# Improving a Binder on a Computer, One Step at a Time

The target is a UBP-type domain-containing protein from the Terrabacteria group; the sequence may be one domain of it.

Target sequence: MSCGHLTEAGTAEPGTTDECPDCVAIGNTDWVHLRSCLTCGHVGCCDSSPYRHASVHFEQTGHPVMRSIQPGESWRWCYVDEEIG

Starting binder, the first current lead: DELKKLAEELKDLVKGMSEEEQKKILRDAVKEVKELGLDKDTAIAIFGAAMESKTAEEFYEKVKNEMKESGLSDKEAQKYLKIMIKNAEEIANS

Co-folded model of the target and the binder:
Amino acid sequence: MSCGHLTEAGTAEPGTTDECPDCVAIGNTDWVHLRSCLTCGHVGCCDSSPYRHASVHFEQTGHPVMRSIQPGESWRWCYVDEEIG
Amino acid sequence: DELKKLAEELKDLVKGMSEEEQKKILRDAVKEVKELGLDKDTAIAIFGAAMESKTAEEFYEKVKNEMKESGLSDKEAQKYLKIMIKNAEEIANS
Repeated sequence: MSCGHLTEAGTAEPGTTDECPDCVAIGNTDWVHLRSCLTCGHVGCCDSSPYRHASVHFEQTGHPVMRSIQPGESWRWCYVDEEIG
Repeated sequence: DELKKLAEELKDLVKGMSEEEQKKILRDAVKEVKELGLDKDTAIAIFGAAMESKTAEEFYEKVKNEMKESGLSDKEAQKYLKIMIKNAEEIANS
């Protein structure tokens, strides 16, 4: 049974697909993968990246669900329940 | 082929487990992945492939595809599999 956050997850479009805006803002171009917040479309770098901006976004906003924007991937992750959807 | 052996081992372990046990394995593995500075999203993609694949061969092919798409080396992919196997064994022994 899916968690309620994954069931109610939004469909916000990613603000970009080519860069981590938070990294660019601090002069960093070193990220590995990008993730998109389904609540607001914020795009941040993954946890293998030096700054982990996607997780920071969760910590700052509480928005519970992100998705991969890698081509061919459709999985989502609930930070709160730590569950794949 | 060490990667293939690890994929077979994980698939065999997970095959005998309930969906709740599999979700707990992933939750615990994600905590460890984060502690090591690895990408939890890659871990989720790999373990999801283990849950969805019907055979170890199918799972291995999906791992190879993830490596290509994510730019993972063989050693990096092995790290993810080893973490998952460790956590699966802990569930099996609990």

Every structure here is computed, and every verdict on binding is a prediction drawn from a modelled interface, not a measurement.

## Step 1: K31L + D41N + E66Q

Three substitutions are made in the binder. Lys31, on helix 2, has no steady contact with the target. Asp41, on helix 3, forms a salt bridge with the target's Arg35. Glu66, on helix 4, sits near the target's Glu73, which carries the same negative charge.

Together they are predicted to diminish binding severely, so the current lead stays as it is. The model no longer places this variant reliably, and no new contacts can be read. One likely factor is that Asn41 has no charge with which to pair Arg35, though the three changes are not separated.

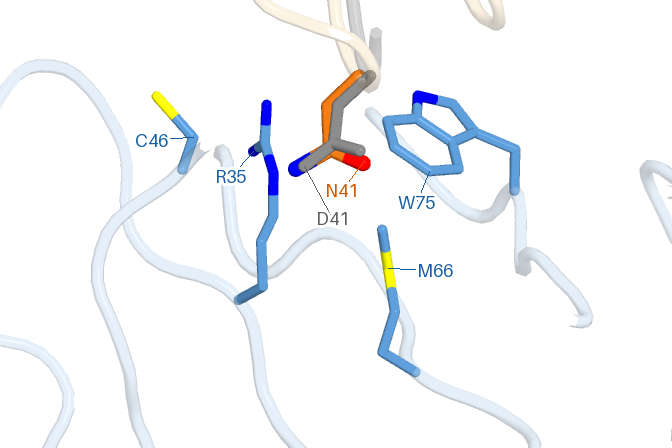
D41N, with the new side chain in orange laid onto the earlier pose, the old one in gray, and target residues Arg35, Cys46, Met66 and Trp75 in blue. Here and below, any dashes link polar atoms that lie close in one sampled model; the text goes by what most predictions agree on, which may be fewer bonds.

## Step 2: R27E + D39N

Arg27, on helix 2, lightly touches the target's Asp81 and Glu82. Asp39, in the loop before helix 3, rests against the target's Ser48. The substitutions reverse the charge at the first position and remove it at the second.

The modelled interface deteriorates, and neither substitution is kept. Again the binder has no dependable placement, so its contacts cannot be compared. Glu27 would put a negative charge beside an acidic stretch of the target, which probably repels it.

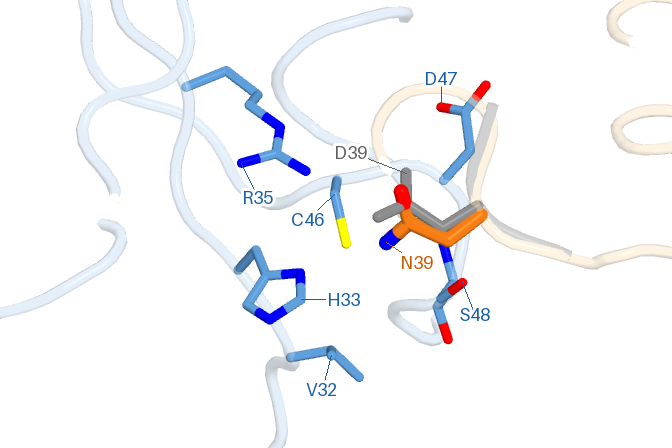
D39N laid onto the earlier pose, near target residues Val32, His33, Arg35, Cys46, Asp47 and Ser48.

## Step 3: D39V + S70N

Asp39 is changed again, this time to valine; in the current lead it still lies against the target's Ser48. Ser70, on helix 4, makes only slight contact with the target's His33 and becomes asparagine.

This pair is predicted to boost binding, and both substitutions enter the current lead. Val39 now rests against the target's Asp47 and Ser48, while Asn70 hydrogen-bonds to Ser48. Elsewhere, the binder's Glu20 gains a hydrogen bond to the backbone of the target's Met1. The larger polar side chain at position 70 may help by reaching Ser48, but the pair cannot be split into separate contributions.

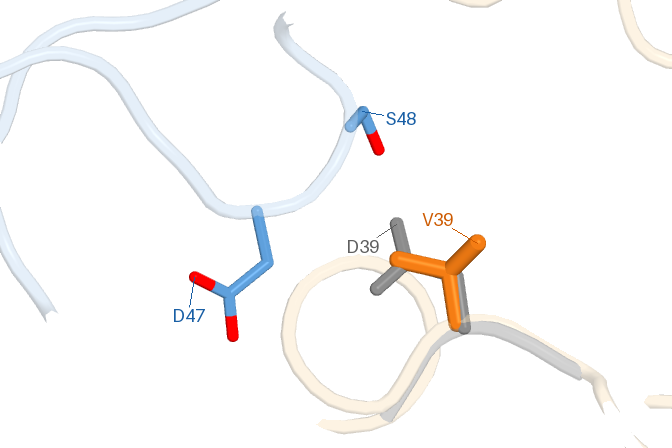
D39V, with the old binder laid onto the new pose, beside target residues Asp47 and Ser48.

## Step 4: K40Q + T42L

Both positions are at the start of helix 3. Lys40 forms a salt bridge with the target's Asp47 and lies against its Tyr79. Thr42 hydrogen-bonds to the target's Ser48.

The modelled interface improves, and the current lead takes on both substitutions. Yet the local contacts look thinner: Gln40 only grazes Asp47 and Trp77, and Leu42 only grazes Ser48. Away from the changes, the binder's Arg27 gains a hydrogen bond to the backbone of the target's Glu82. The contacts do not clearly explain the gain.

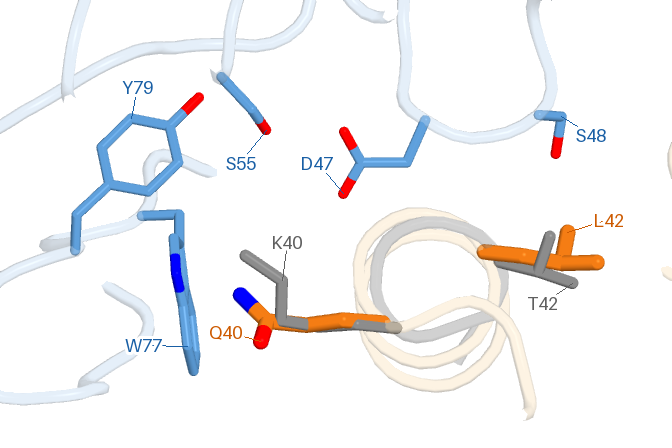
K40Q and T42L, with target residues Asp47, Ser48, Ser55, Trp77 and Tyr79.

## Step 5: D41E + I44L

Asp41 pairs with the target's Arg35 and also lies against Cys46 and Asp47. Ile44, one helical turn further along, rests on the target's Trp75 and Trp77. Both substitutions are conservative: one lengthens an acid, the other rearranges a greasy side chain.

Binding is nonetheless predicted to fall sharply, and the current lead is unchanged. Glu41 keeps the salt bridge and adds a hydrogen bond to the backbone of Asp47; Leu44 still covers both tryptophans. Arg27 loses its hydrogen bond to the Glu82 backbone. That loss seems too small to account for the result, so the contacts leave it largely unexplained.

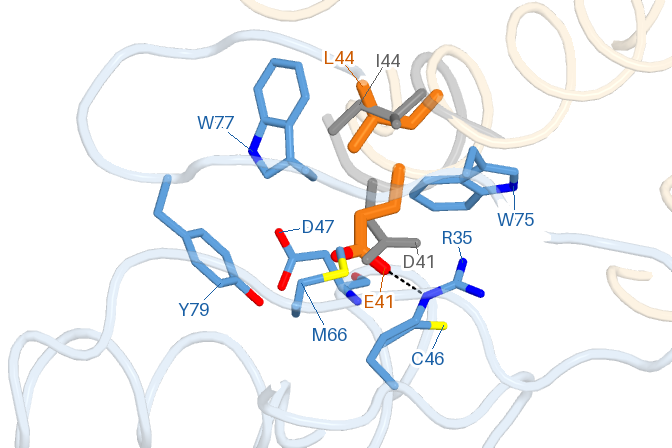
D41E and I44L, with target residues Arg35, Cys46, Asp47, Met66, Trp75, Trp77 and Tyr79.

## Step 6: E20S + E66R

Glu20, on helix 2, lies against the target's Met1 and hydrogen-bonds to its backbone. Glu66 sits close to the like-charged Glu73 of the target. Serine shortens the first side chain, and arginine reverses the charge of the second.

Predicted binding hardly moves, so the current lead stays. Arg66 forms a salt bridge with Glu73, but Ser20 has no steady contact, and Arg27 again loses its bond to the Glu82 backbone. The new charge pairing may be offset by the lost contacts.

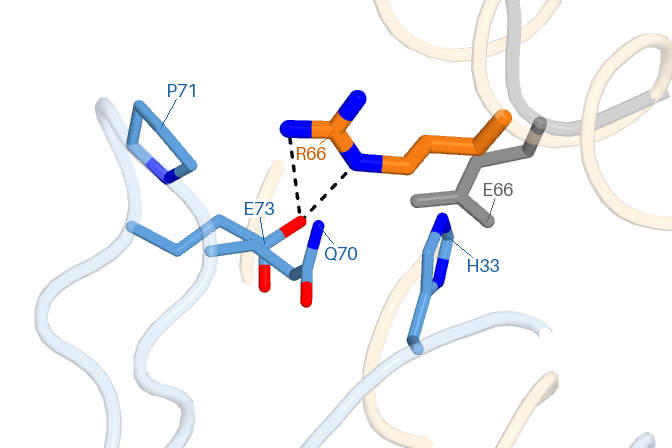
E66R, with target residues His33, Gln70, Pro71 and Glu73.

## Step 7: E66L + E69D

Glu66, still near the target's Glu73, becomes leucine. Glu69, also on helix 4, hydrogen-bonds to the target's His33 and lies against it; it becomes the shorter aspartate.

The pair is predicted to strengthen binding, and both changes join the current lead. Leu66 makes light contact with His33 and Glu73, while Asp69 preserves both interactions with His33. Further away, Lys23 gains a hydrogen bond to the Met1 backbone, Val39 settles against Ser48, and the backbone of Asp41 hydrogen-bonds to Asp47. Removing a negative charge from beside Glu73 plausibly helps, although E69D came with it.

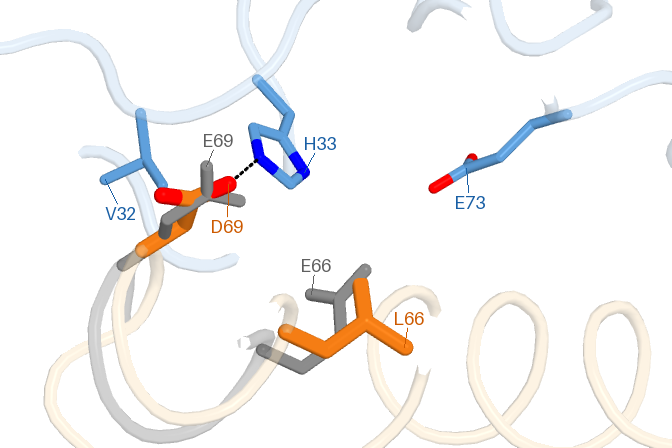
E66L and E69D, with target residues Val32, His33 and Glu73.

## Step 8: L26I + E52R

Leu26, on helix 2, rests on the target's Trp77 and Ile84. Glu52, on helix 3, lies against Glu73 and Ser74; its side chain also hydrogen-bonds to Ser74 and to the backbone of Ser74 and Trp75.

The modelled interface deteriorates badly, and the current lead is retained. The binder shifts on the target. Ile26 keeps Ile84 but not Trp77, and Arg52 merely grazes Ser74. Salt bridges from Arg27 to Glu83 and from Lys34 to Glu82 disappear, while a few new contacts form around the loop. Losing the hydrogen bonds of Glu52 is a probable contributor, but L26I may matter too.

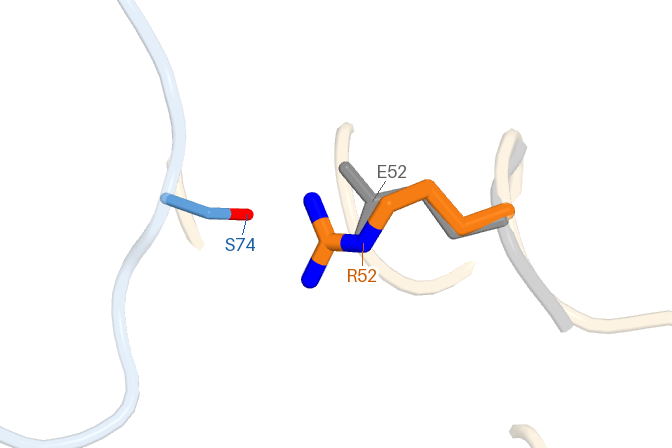
E52R, with the old binder laid onto the new pose, beside target residue Ser74.

## Step 9: R27H + V39A

Arg27 now hydrogen-bonds to the backbone of the target's Glu82 and forms a salt bridge with Glu83. Val39 rests against Asp47 and Ser48. The substitutions bring in histidine and the smaller alanine.

Binding is predicted to diminish, and neither change is carried forward. His27 lies against Glu82 without the salt bridge, Ala39 touches only Asp47, and Lys23 loses its bond to the Met1 backbone. Histidine is a less dependable positive charge than arginine, which may explain part of the decline.

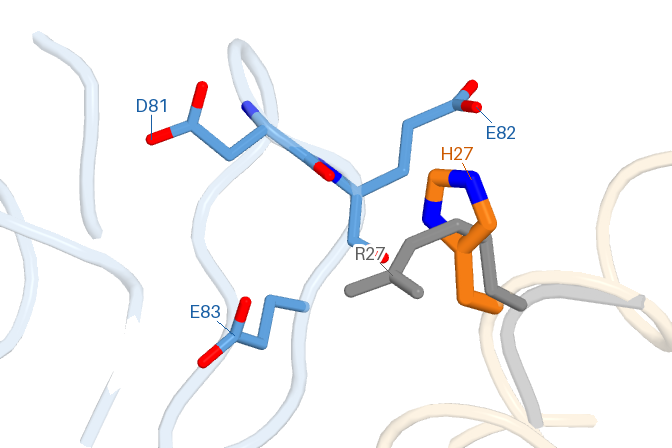
R27H, with target residues Asp81, Glu82 and Glu83.

## Step 10: V39F + G48T

Val39 is now enlarged to phenylalanine. Gly48, on helix 3, has only slight contact with the target's Trp75 and Ile84, and it becomes threonine.

The prediction is for weaker binding, so the current lead does not change. Phe39 still rests on Asp47 and Ser48, and Thr48 lies more fully against Trp75 and Ile84. In exchange, the Asp41 backbone loses its bond to Asp47, Ala45 loses Trp75, and Met51 loses Ile84. The added bulk may disturb neighbouring contacts, though which substitution is responsible remains open.

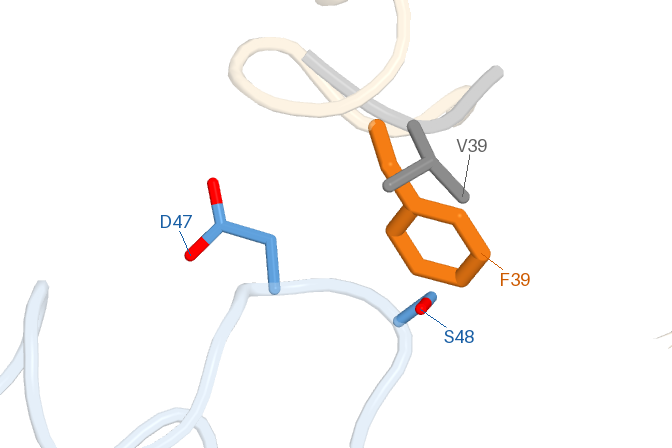
V39F, with target residues Asp47 and Ser48.

## Step 11: E19D + R27M + L66A

Glu19, on helix 2, has no steady target contact. Arg27 retains its links to Glu82 and Glu83, and Leu66 lightly touches His33 and Glu73. They become aspartate, methionine and alanine.

The modelled interface is much the poorer for it, and all three substitutions are dropped. Met27 makes only light contact with Asp81 and Glu82, while Asp19 and Ala66 have no steady contact. Lys23, Val39 and Asp41 also lose interactions. Methionine cannot supply the positive charge that faces this acidic strand, a likely part of the loss.

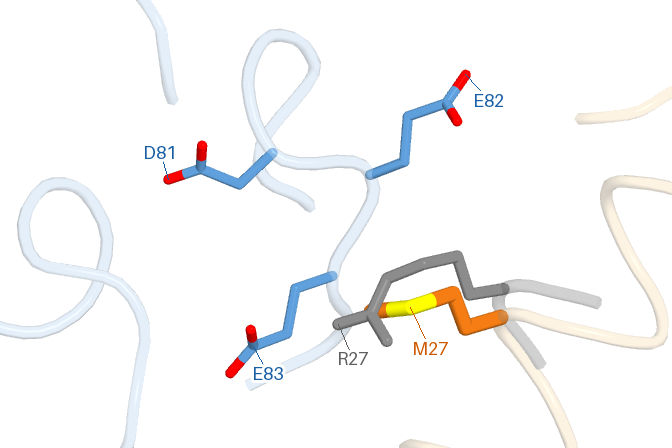
R27M, with target residues Asp81, Glu82 and Glu83.

## Step 12: E20D + E52Y

Glu20 hydrogen-bonds to the target's Met1 backbone. Glu52 holds its network around Glu73, Ser74 and Trp75. One substitution shortens an acid; the other replaces an acid with an aromatic ring.

Predicted binding stays about level, and the current lead remains in place. Asp20 keeps the Met1 bond. Tyr52 gives up the old network but lies against Trp75 and hydrogen-bonds to the backbone of Gly85. Contact between the two aromatic residues may compensate for what is lost.

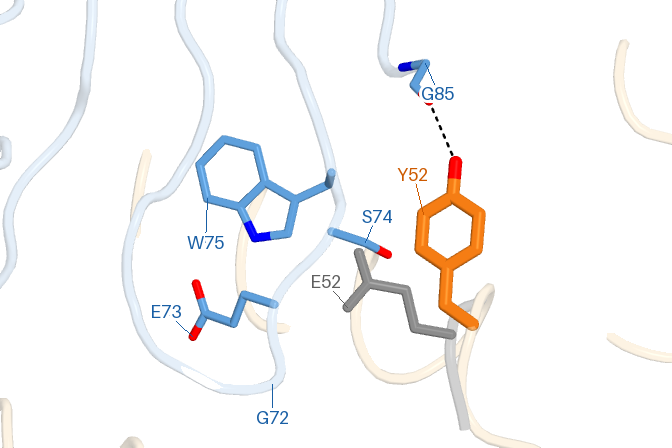
E52Y, with target residues Gly72, Glu73, Ser74, Trp75 and Gly85.

## Step 13: Q40E + I44R + A45L

All three positions are on helix 3. Gln40 lightly touches the target's Asp47 and Trp77, Ile44 covers Trp75 and Trp77, and Ala45 rests against Trp75.

This combination is predicted to cut binding heavily, and the current lead is kept. No reliable placement emerges, so the new contacts are unknown. Arg44 puts a charge where a greasy side chain had covered two tryptophans, a plausible cause among three simultaneous changes.

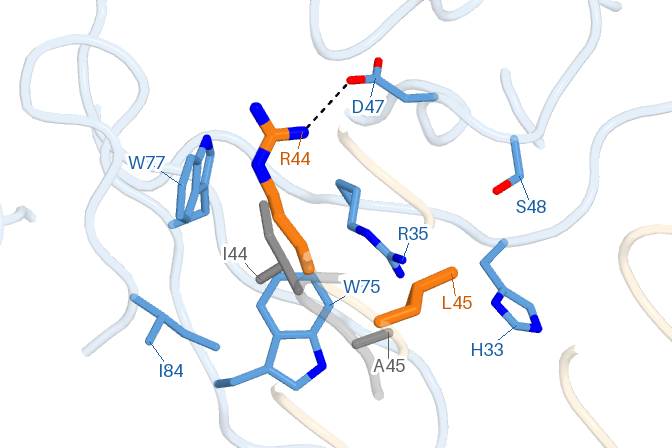
I44R and A45L, with target residues His33, Arg35, Asp47, Ser48, Trp75, Trp77 and Ile84.

## Step 14: E32D + G48A + K62R

Glu32, on helix 2, has no steady contact. Gly48 only grazes the target's Trp75 and Ile84, and Lys62, on helix 4, grazes Gly72. The new residues are aspartate, alanine and arginine.

The modelled interface improves, and all three substitutions pass into the current lead. Ala48 now rests against Trp75, Arg62 lightly touches Gly72 and Glu73, and Asp32 still has no steady contact. Glu52 keeps its hydrogen bonds but no longer lies against Glu73 and Ser74. A small apolar side chain facing Trp75 is a reasonable explanation, though not an isolated one.

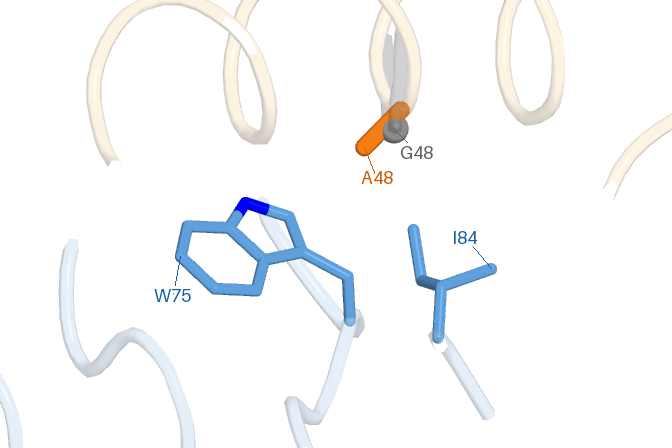
G48A, with target residues Trp75 and Ile84.

## Step 15: Q40K + L66E

Gln40 has light contact with the target's Asp47 and Trp77; Leu66 has light contact with His33 and Glu73. These substitutions restore the starting residues at both positions.

Binding is predicted to weaken, so the reversions are not adopted. Lys40 regains its salt bridge with Asp47, and Arg62 forms one with Glu73, but Glu66 is again near that like-charged residue. Asp41 loses its hydrogen bonds to Asp47, and Ala45 loses Trp75. Renewed repulsion at Glu73 may contribute.

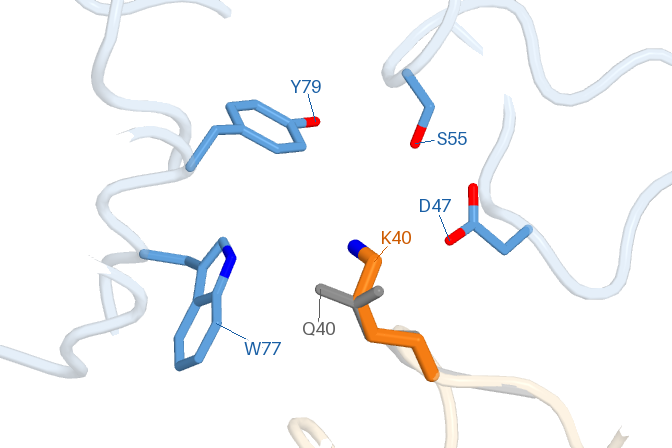
Q40K, with target residues Asp47, Ser55, Trp77 and Tyr79.

## Step 16: I44V + R62N

Ile44 covers the target's Trp75 and Trp77, while Arg62 only lightly touches Gly72 and Glu73. Valine trims the first; asparagine removes the charge of the second.

The prediction shows no meaningful change, and the current lead stands. Val44 still rests on both tryptophans, Asn62 has no steady contact, and Arg27 loses its bond to the Glu82 backbone. Valine is similarly apolar, which may be why the slightly smaller side chain is tolerated.

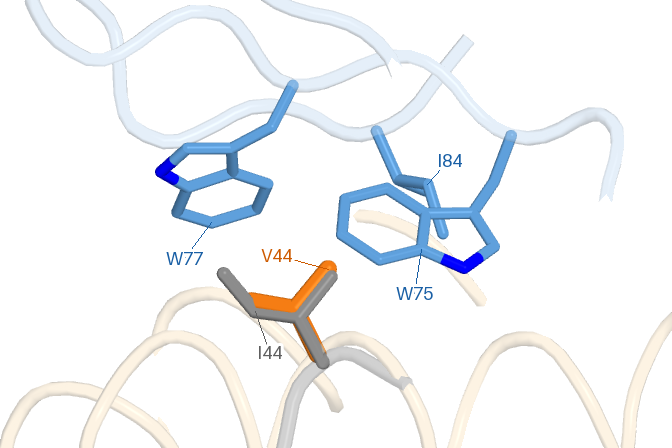
I44V, with target residues Trp75, Trp77 and Ile84.

## Step 17: D69E + N70S

Asp69 hydrogen-bonds to the target's His33 and lies against it. Its neighbour Asn70 hydrogen-bonds to Ser48. Both return to their starting residues.

The modelled interface deteriorates, and the current lead keeps Asp69 and Asn70. Glu69 maintains the His33 interactions, but Ser70 only grazes Val32, His33 and Ser48. Asp41 also loses its hydrogen bonds to Asp47. The shorter serine probably reaches Ser48 less well.

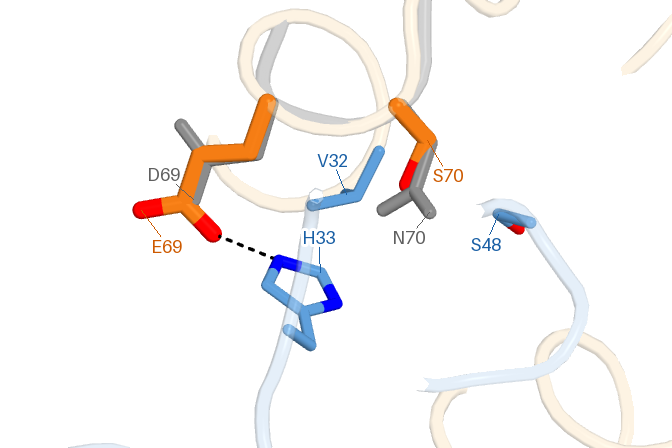
D69E and N70S, with target residues Val32, His33 and Ser48.

## Step 18: A48L + R62F

Ala48 rests against the target's Trp75, and Arg62 lightly touches Gly72 and Glu73. Both are exchanged for larger apolar residues.

A steep drop in binding is predicted, and neither substitution is retained. Leu48 still lies against Trp75, but Phe62 has no steady contact and the binder shifts. Leu26 loses Trp77, Arg27 loses its salt bridge with Glu83, and Glu20 loses Met1, despite new contacts elsewhere. Leucine may be too large for this spot, although R62F could share the blame.

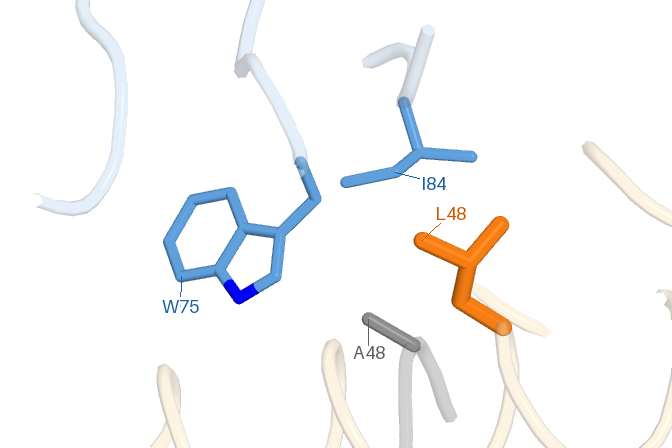
A48L, with target residues Trp75 and Ile84.

## The final design

The overall best is the lead established in step 14. It carries D39V, K40Q, T42L, E66L, E69D, S70N, E32D, G48A and K62R, and is predicted to bind far better than the starting design.

Final design: DELKKLAEELKDLVKGMSEEEQKKILRDAVKDVKELGLVQDLAIAIFAAAMESKTAEEFYERVKNLMKDNGLSDKEAQKYLKIMIKNAEEIANS

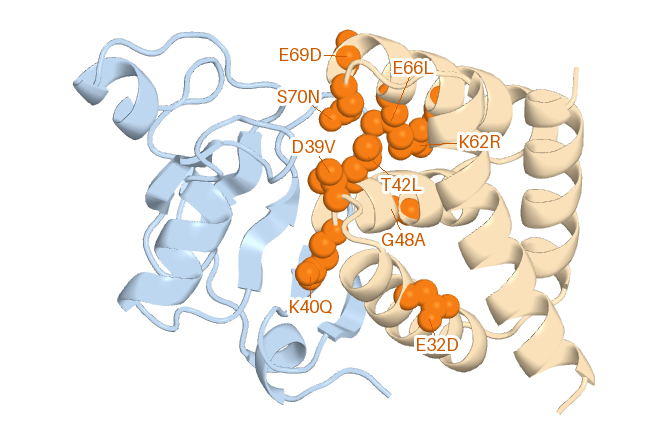
The whole final complex, with the target pale blue, the binder pale orange, and the side chains that differ from the start as orange spheres.

## What this target wants from a binder

The predictions favor an apolar centre facing the target's Trp75, Trp77 and Ile84. Leu26, Val30, Ile44, Ala45, Ala48 and Met51 supply it. Position 44 seems to accept valine, while arginine there appears in a heavily weakened combination. Position 48 favors small alanine; threonine and leucine both appear in weaker variants.

Around this centre, charges should complement the target. Arg27 suits the acidic strand at Glu82 and Glu83, and glutamate, histidine and methionine all accompany losses there. Lys23 and Lys34 also pair with this strand. Asp41 faces Arg35; both asparagine and glutamate coincide with large losses, even though glutamate keeps the salt bridge.

At the edges, Val39 fits beside Asp47 and Ser48, Asp69 engages His33, and Asn70 reaches Ser48. Glu52 bonds around Ser74 and Trp75, though tyrosine looks tolerable. Near Glu73, a negative charge at position 66 is best avoided, and leucine is the favored choice so far.

Most of these lessons come from substitutions made together, so they are leanings rather than rules. A preserved contact does not guarantee a preserved prediction, and extra bulk or an extra salt bridge is no sure gain.